# Nanobody variants against a flavodoxin-like protein

The target was a flavodoxin-like domain-containing protein from Candidatus Woesearchaeota.

Target sequence: MKTLVVFYSMTGMTKEIAVHISEKLDCDIEEIFDVKTRKGILGFIKSGFESVFRIMPKIKETGLNPENYGLIIIGTPVWAGNMASPVRTYLFQNNEKLDKVAFFCTMQGNDNKKIFLEMERVSESEPLACLALTDSEIKQEKHIKKVKEFIKKIKDSGKR

Starting nanobody (both chains numbered sequentially): QVQLVESGGGSVQAGGSLRLSCAASGTLSDYDGVGWFRQAPGKEREGVAALAIRLGKSYYADSVKGRFTVSLDNAKNTVYLQMNSLKPEDTALYYCAAASRPMGKRIRTSSFDYWGQGTQVTVSA

Predicted structure:
């Protein structure tokens, strides 16, 4: 199944996982970029506000068309308990082009129940698998096994 | 496991309507998807219409969009395909199917796990 990993990352943690997944699957990868800056403390507050209030900021046009893929894996950091607002824009703009999806997120804490339901709602797609990783798990290299399990679940679900 | 039995097929003149039914032995609302496929002689089985149950979203092949409607009646545990404005090109053996995993937005045979035996629909000019 032709696969694309699409992600947004500010600190590099989500990017690290996206790259790891794309290498394991030997698939295409694309980063989502903001049009407007998020620098500094005001950018941090803006980012949290946008995620809480489900704002969809403008993002730079992506180079890869999700319609050309059978599986899109979407990665996001968790901002104020929700997906990063640029990821919301991507999912909303492309939901009709998404066939099968899977989700992952990176976070400082452990509460991830509602982020994947919200991603499902905005993408209008039920995911094959979901993966939540904390920054601590990544730093301790505990993510390697969890990524392997995530990929296995994707392959088992998608091969039918 | 669910067993699926289609009914309601038959012959109709072009422009006519038919309603297919698919009775299930298990609770269909517990599945990720239910839908209809068709196979004309010498052709591959193709997706016609499907319902992603948990999302409440319906998907249709371009060739039937606006003419066919898929629905699920939970009380009767039955999937329906209402076929209006039928064309000779709609002639095929129609299958009911159920998915026990996320089916995606494209109605692919590989996404469905359980199949009925089929019911014939013939549309004459």
């Amino acid at each position: 199944m032709k696969t694309l990993v699409v992600f947004y990352s500010m600190t590099g943690m989500t990017k690290e996982i996206a790259v790891h997944i794309s290498e394991k699957l030997d698939c295409d990868i694309e980063e989502i970029f903001d049009v407007k800056t998020r620098k500094g403390i005001l950018g941090f507050i803006k980012s949290g506000f946008e995620s809480v209030f489900r704002i969809m900021p403008k993002i730079k046009e992506t180079g890869l068309n999700p319609e050309n893929y059978g599986l899109i894996i979407i990665g996001t950091p968790v901002w104020a308990g929700n997906m990063a607002s640029p990821v919301r824009t991507y999912l909303f703009q492309n939901n009709e082009k998404l066939d099968k999806v899977a989700f992952f997120c990176t976070m400082q804490g452990n509460d991830n129940k509602k982020i994947f339901l919200e991603m499902e709602r905005v993408s209008e797609s039920e995911p094959l698998a979901c993966l939540a990783l904390t920054d601590s798990e990544i730093k301790q290299e505990k993510h390697i096994k969890k990524v392997k399990e995530f990929i296995k679940k994707i392959k088992d679900s998608g091969k039918r | 496991q669910v067993q699926l039995v289609e009914s309601g097929g038959g012959s109709v003149q072009a422009g006519g309507s038919l309603r297919l039914s698919c009775a299930a032995s298990g609770t269909l609302s517990d599945y990720d998807g239910v839908g209809w496929f068709r196979q004309a002689p010498g052709k591959e089985r193709e997706g016609v219409a499907a319902l992603a149950i948990r999302l409440g979203k319906s998907y249709y092949a371009d060739s039937v969009k606006g003419r066919f409607t898929v629905s699920l009646d939970n009380a009767k545990n039955t999937v329906y395909l209402q076929m209006n404005s039928l064309k000779p090109e709609d002639t095929a053996l129609y299958y009911c199917a159920a998915a026990s995993r996320p089916m995606g937005k494209r109605i692919r045979t590989s996404s469905f796990d359980y199949w009925g035996q089929g019911t014939q629909v013939t549309v004459s000019a």

Every structure and binding outcome described here was predicted by computation, not measured.

## Lys57 to Arg

Entry for Lys57 to Arg, in the binder's CDR2. Predicted outcome: about the same affinity. Lysine lay against the target's Glu124 and formed a salt bridge with it, and arginine did both as well. The two long, positive side chains appeared interchangeable here, and the starting design remained the parent.

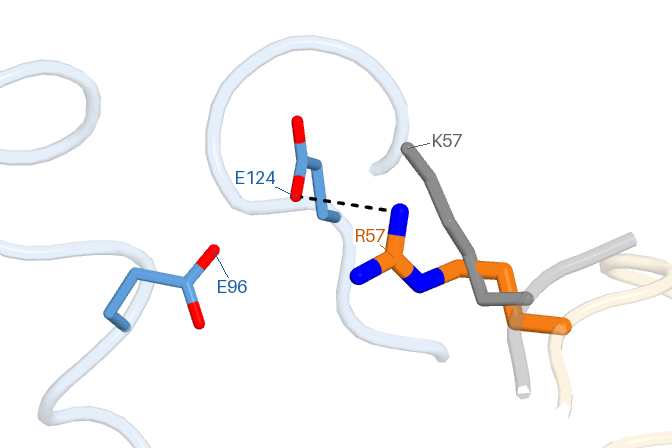
Lys57 to Arg near target Glu96 and Glu124, with the old side chain gray, the new one orange and target residues blue. Only one of the repeated predictions is pictured each time, with dashes for its possible hydrogen bonds; the description keeps to bonds found in a majority of the models.

## Arg54 to Ala

Consider Arg54 to Ala, which was predicted to weaken binding greatly. In the parent, this CDR2 arginine formed salt bridges with the target's Glu120, in a helix, and Glu126, in the following loop. The variant could not be placed reliably on the target and was dropped. Alanine has neither the reach nor the charge to link those carboxylates, a likely reason for the loss.

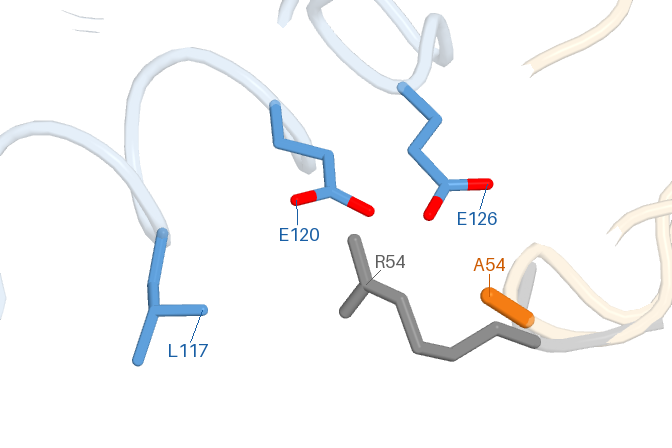
Arg54 to Ala, laid onto the parent's pose, with target Leu117, Glu120 and Glu126.

## Lys57 to Leu and Pro102 to Thr

Following Lys57 to Leu and Pro102 to Thr, the binder was expected to hold the target less tightly. It also adopted a different pose. Binder residue 57 moved from the target's Glu124 to Glu23, while residue 102, in CDR3, left Glu126 and Leu128 for Glu30 and Leu64. Either change might have unsettled the original arrangement, and neither was kept.

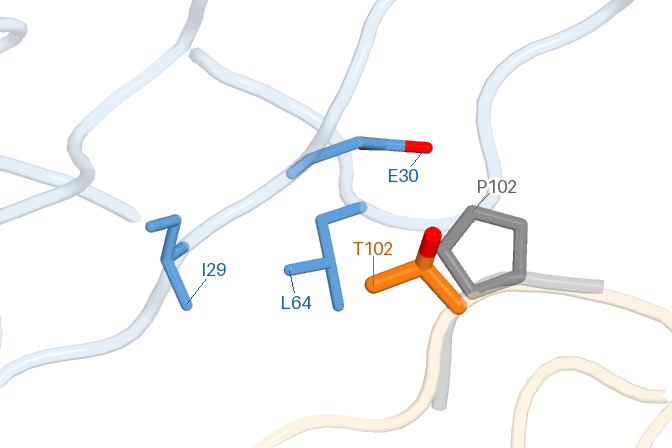
Pro102 to Thr, with the old binder laid onto the new pose beside target Ile29, Glu30 and Leu64.

## Leu55 to Asn and Ser111 to Asn

For Leu55 to Asn with Ser111 to Asn, the predicted standing was far below the parent. The binder's Leu55, in CDR2, had rested against target Glu120, Ser125 and Glu126, and Ser111, in CDR3, had hydrogen-bonded to target Lys100. No dependable pose emerged, so the blame could not be divided, although a polar amide may substitute poorly for leucine's nonpolar surface. The pair was discarded.

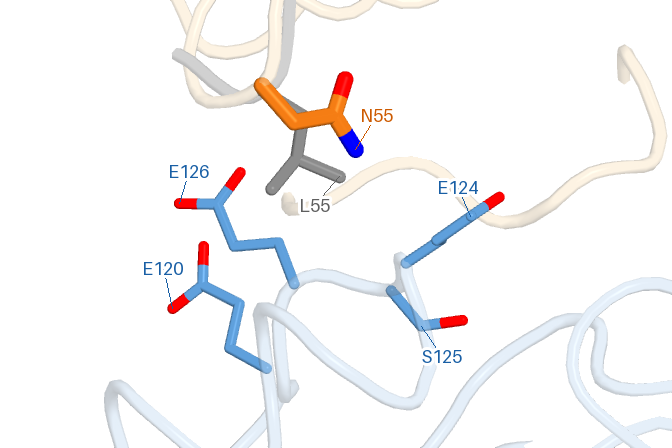
Leu55 to Asn, laid onto the parent's pose, with target Glu120, Glu124, Ser125 and Glu126.

## Ser111 to Ala

If Ser111 became Ala, the prediction ran, the parent would remain the better binder. Removing the hydroxyl removed the hydrogen bond to Lys100, on a target strand, and alanine found no consistent contact in its place. This suggested that a polar partner for that lysine was useful. Serine stayed.

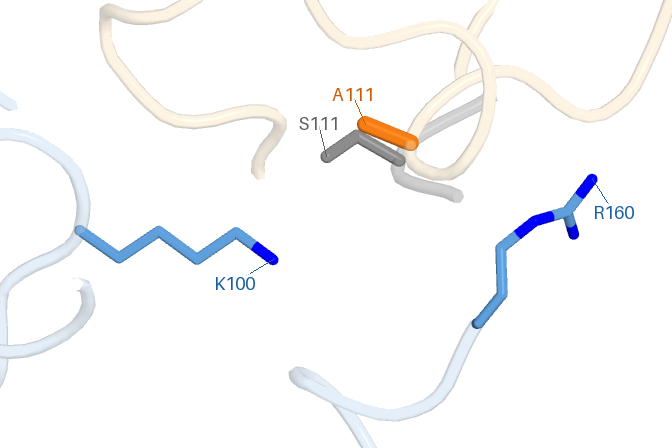
Ser111 to Ala with target Lys100 and Arg160.

## Arg101 to Ser and Arg108 to Asn

Entry for Arg101 to Ser with Arg108 to Asn, both in CDR3. Predicted outcome: a gain of affinity. The binder's Arg101 had lain against target Ser157 and Arg160, putting like charges together. Serine kept the Ser157 contact without that repulsion. Asn108 gave up the arginine's salt bridge and only grazed target Asp99, while the binder's Arg106 gained hydrogen bonds to the backbone of target Tyr69 and Lys97.

Relief of repulsion was a plausible explanation, but neither change was tested alone. This variant became the parent.

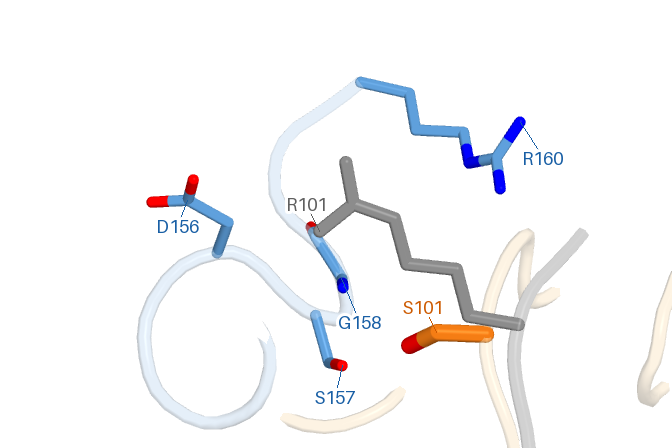
Arg101 to Ser with target Asp156, Ser157, Gly158 and Arg160.

## Leu55 to Tyr and Lys105 to Arg

Consider Leu55 to Tyr with Lys105 to Arg, which came out far worse in predicted binding. The parent's Lys105, in CDR3, hydrogen-bonded to target Ser125 and the backbone of Asn95 and Ser123, while its own backbone bonded to Asp99. The variant gave no trustworthy pose and was set aside. Arginine's broader tip might not have fitted that network, or tyrosine might have crowded the space leucine occupied beside target Glu120 and Glu126.

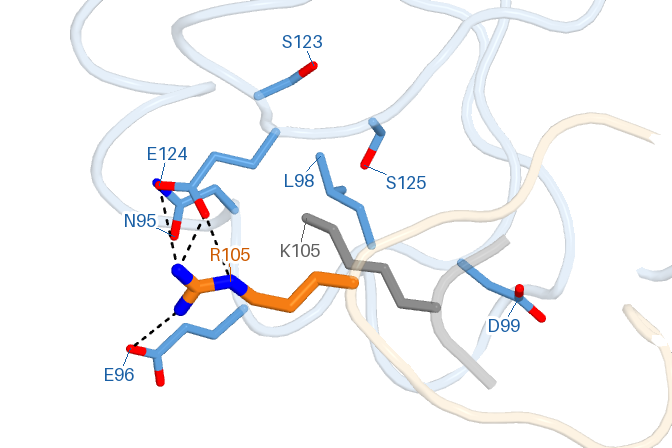
Lys105 to Arg with target Asn95, Glu96, Leu98, Asp99, Ser123, Glu124 and Ser125.

## Asp32 to Lys and Ser111 to Asp

Following Asp32 to Lys and Ser111 to Asp, the binder was predicted to grip the target more tightly. In CDR1, Asp32 had sat near the like-charged target Glu126, and lysine turned that into a salt bridge. Asp111 replaced serine's hydrogen bond to target Lys100 with another salt bridge, despite lying near target Asp99.

Elsewhere, the binder's Tyr59 gained a hydrogen bond to the backbone of target Glu124, Pro102 picked up target Pro127, and Lys57 lost its salt bridge. Both changes improved charge matching, so either or both could have helped. They were carried forward together.

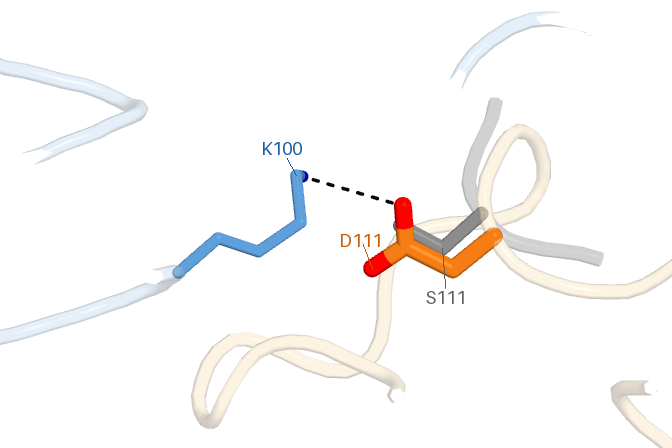
Ser111 to Asp with target Lys100.

## Arg54 to Ser and Gly104 to Ile

For Arg54 to Ser with Gly104 to Ile, the computed standing was far beneath the parent. The model settled on no reliable pose. Like alanine earlier, serine could not supply the salt bridges to target Glu120 and Glu126. Isoleucine also added bulk in CDR3, where glycine had only brushed target Asp99 and Lys100, but its own effect could not be separated. Both changes were dropped.

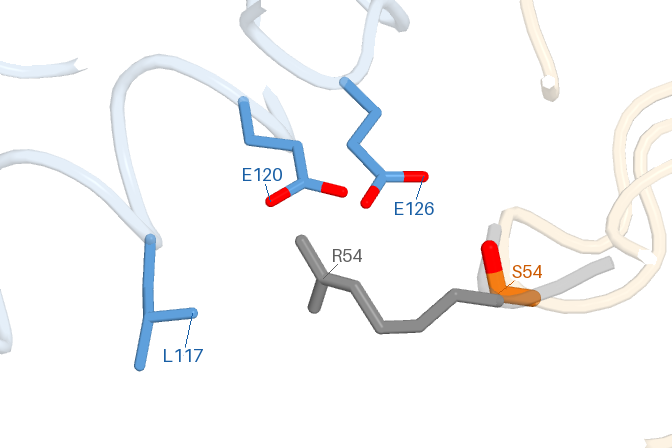
Arg54 to Ser with target Leu117, Glu120 and Glu126.

## Arg106 to Asn

If Arg106 became Asn, the parent was expected to stay the stronger binder. The arginine had hydrogen-bonded to the backbone of target Glu67, Tyr69 and Lys97. Asparagine stayed against target Asp99 and hydrogen-bonded to it, but lost those other links, probably for lack of reach. Neighboring contacts shifted too, including loss of the bond from the binder's Lys105 to target Asn95. Arginine was retained.

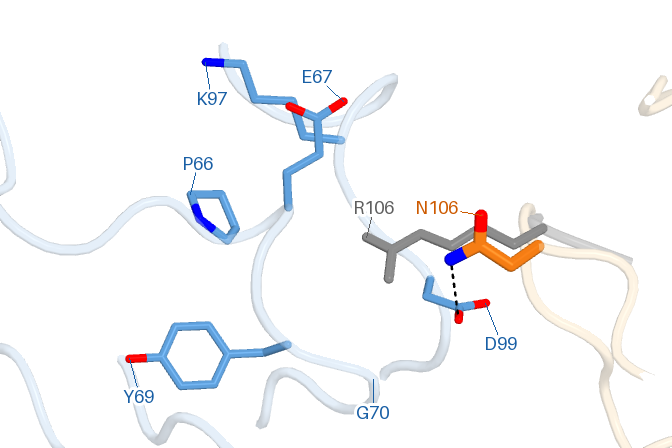
Arg106 to Asn with target Pro66, Glu67, Tyr69, Gly70, Lys97 and Asp99.

## Lys105 to Glu

Entry for Lys105 to Glu. Predicted outcome: a large loss of affinity. No credible pose was found. Lysine's ammonium group suited the backbone oxygens of target Asn95 and Ser123, whereas a carboxylate cannot donate hydrogen bonds to them. Glutamate would also have brought negative charge near target Asp99 and Glu124. The parent kept its lysine.

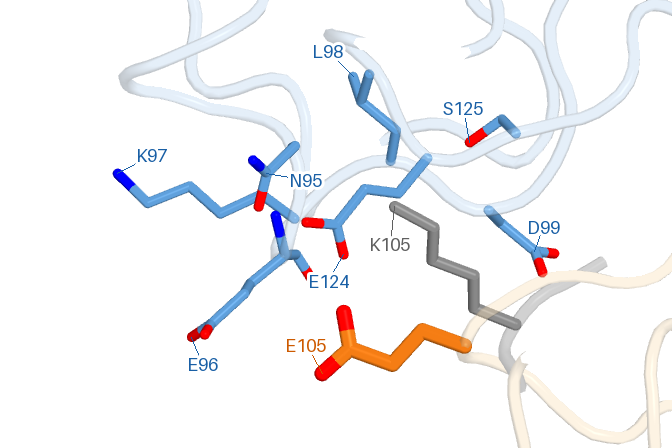
Lys105 to Glu, laid onto the parent's pose, with target Asn95, Glu96, Lys97, Leu98, Asp99, Glu124 and Ser125.

## Asp111 to Trp

Consider Asp111 to Trp, for which modelled binding fell sharply. Tryptophan lay against target Met1, Lys100 and Gly158 but could not keep the salt bridge to Lys100. The binder's Lys105 also lost its backbone-to-backbone bond with target Asp99, and Tyr59 its bond to Glu124. Some contacts formed elsewhere, but added bulk apparently could not replace a small polar partner for Lys100. Aspartate stayed.

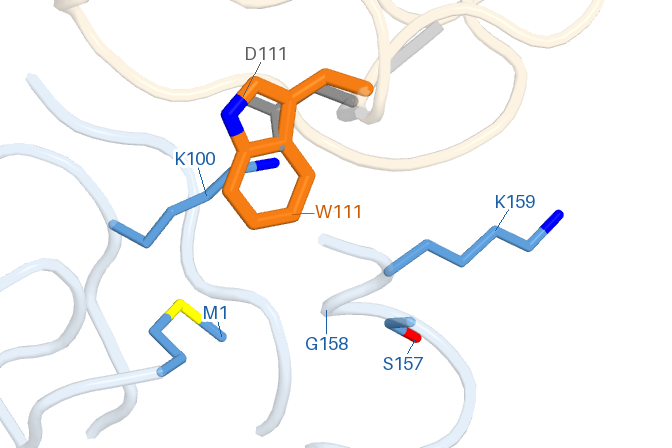
Asp111 to Trp with target Met1, Lys100, Ser157, Gly158 and Lys159.

## Leu55 to Ile and Gly104 to Pro

Following Leu55 to Ile and Gly104 to Pro, the binder was predicted to hold the target far less tightly. Isoleucine kept target Glu120 but lost Ser125 and Glu126. Proline pressed against target Asp99 and Lys100, which glycine had scarcely reached. Although other contacts appeared, the binder's Ser101, Pro102 and Lys105 lost touch with target Ser157, Pro127 and Asn95, respectively. Isoleucine's different branching or proline's rigid backbone could have been responsible, and neither was adopted.

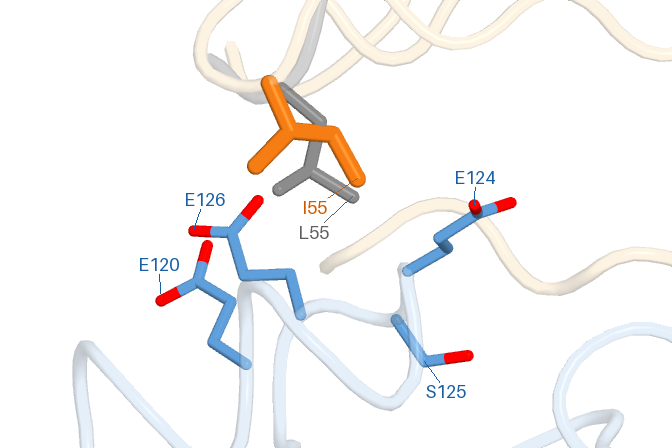
Leu55 to Ile with target Glu120, Glu124, Ser125 and Glu126.

## Lys57 to Leu

For Lys57 to Leu alone, the predicted standing was above the parent. By this stage lysine made only glancing contact with target Glu124, whereas leucine settled against it, perhaps along the glutamate's nonpolar stem. The binder's Arg106 regained a salt bridge with target Asp99, and Lys105 lost its hydrogen bond to Ser125.

This variant became the parent. It also cast suspicion on Pro102 to Thr in the earlier pairing, although that had been made on a different parent.

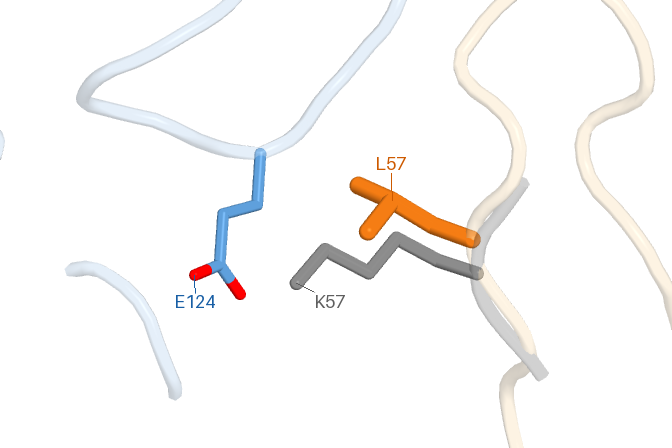
Lys57 to Leu with target Glu124.

## Ser101 to Gly and Gly104 to Glu

If Ser101 became Gly and Gly104 became Glu, the parent was predicted to be the better binder by far. The variant had no well-defined pose. Glycine removed the side chain that had met target Ser157 and may have loosened CDR3, while glutamate would have added bulk and negative charge beside target Asp99. These possibilities could not be told apart, and the pair was rejected.

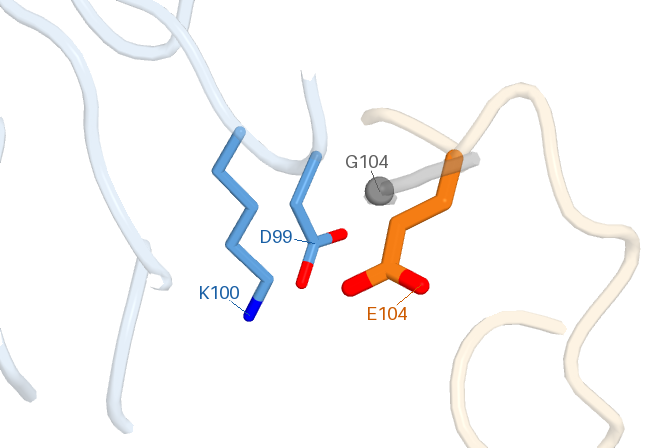
Gly104 to Glu with target Asp99 and Lys100.

## Leu57 to Arg

Entry for Leu57 to Arg. Predicted outcome: a loss of affinity. Arginine still lay against target Glu124 but formed no salt bridge there, and the binder's Arg106 lost its bridge to target Asp99. The local contacts did not fully explain the drop, though it agreed with arginine having been no better than lysine earlier. Leucine stayed.

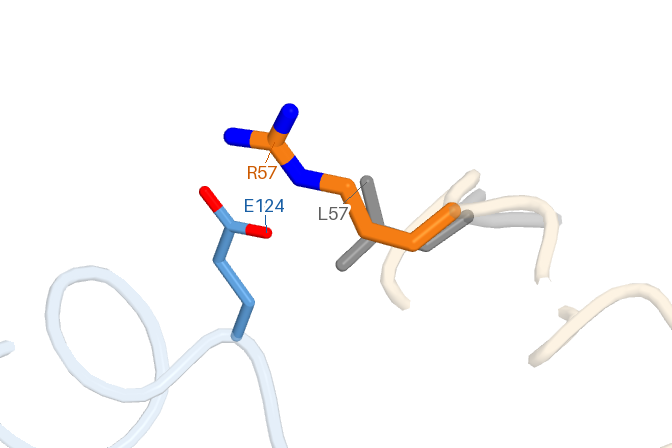
Leu57 to Arg with target Glu124.

## The resulting design

The best design overall carried Asp32 to Lys, Lys57 to Leu, Arg101 to Ser, Arg108 to Asn and Ser111 to Asp. It was predicted to bind far better than the starting nanobody, with a confidently modelled interface.

Final sequence: QVQLVESGGGSVQAGGSLRLSCAASGTLSDYKGVGWFRQAPGKEREGVAALAIRLGLSYYADSVKGRFTVSLDNAKNTVYLQMNSLKPEDTALYYCAAASSPMGKRINTSDFDYWGQGTQVTVSA

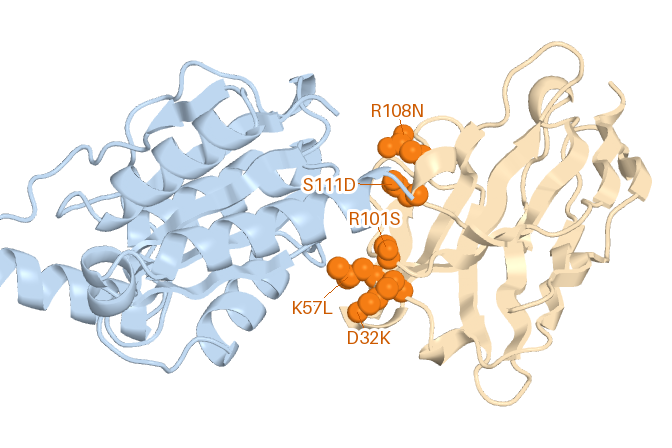
The whole final complex, with the target pale blue, the binder pale orange and side chains that differ from the start as orange spheres.

## What the predictions favored

The predictions favored long, positive side chains at three binder positions. Arg54 bridged target Glu120 and Glu126, Lys105 bonded to the backbone of target Asn95 and Ser123, and Arg106 reached the backbone of target Glu67, Tyr69 and Lys97. The latter two also gripped target Asp99. Shortening 54 or 106, or reversing the charge at 105, weakened predicted binding.

Around these, the predictions favored matching each local charge: binder Lys32 opposite target Glu126, Asp111 opposite Lys100, and a small, neutral Ser101 near the target's Arg160, with Asn108 hydrogen-bonding to Asp99. These arrived in pairs, so their individual worth remained uncertain. At binder position 111, alanine and especially tryptophan were changes to avoid.

An acidic neighbor did not always call for a positive charge: in the later designs, binder Leu57 against target Glu124 was favored over lysine or arginine. Leu55 and Pro102, resting on the target's stretch from Glu120 to Leu128, and the small Gly104 seemed best left alone, although each was changed only alongside another residue.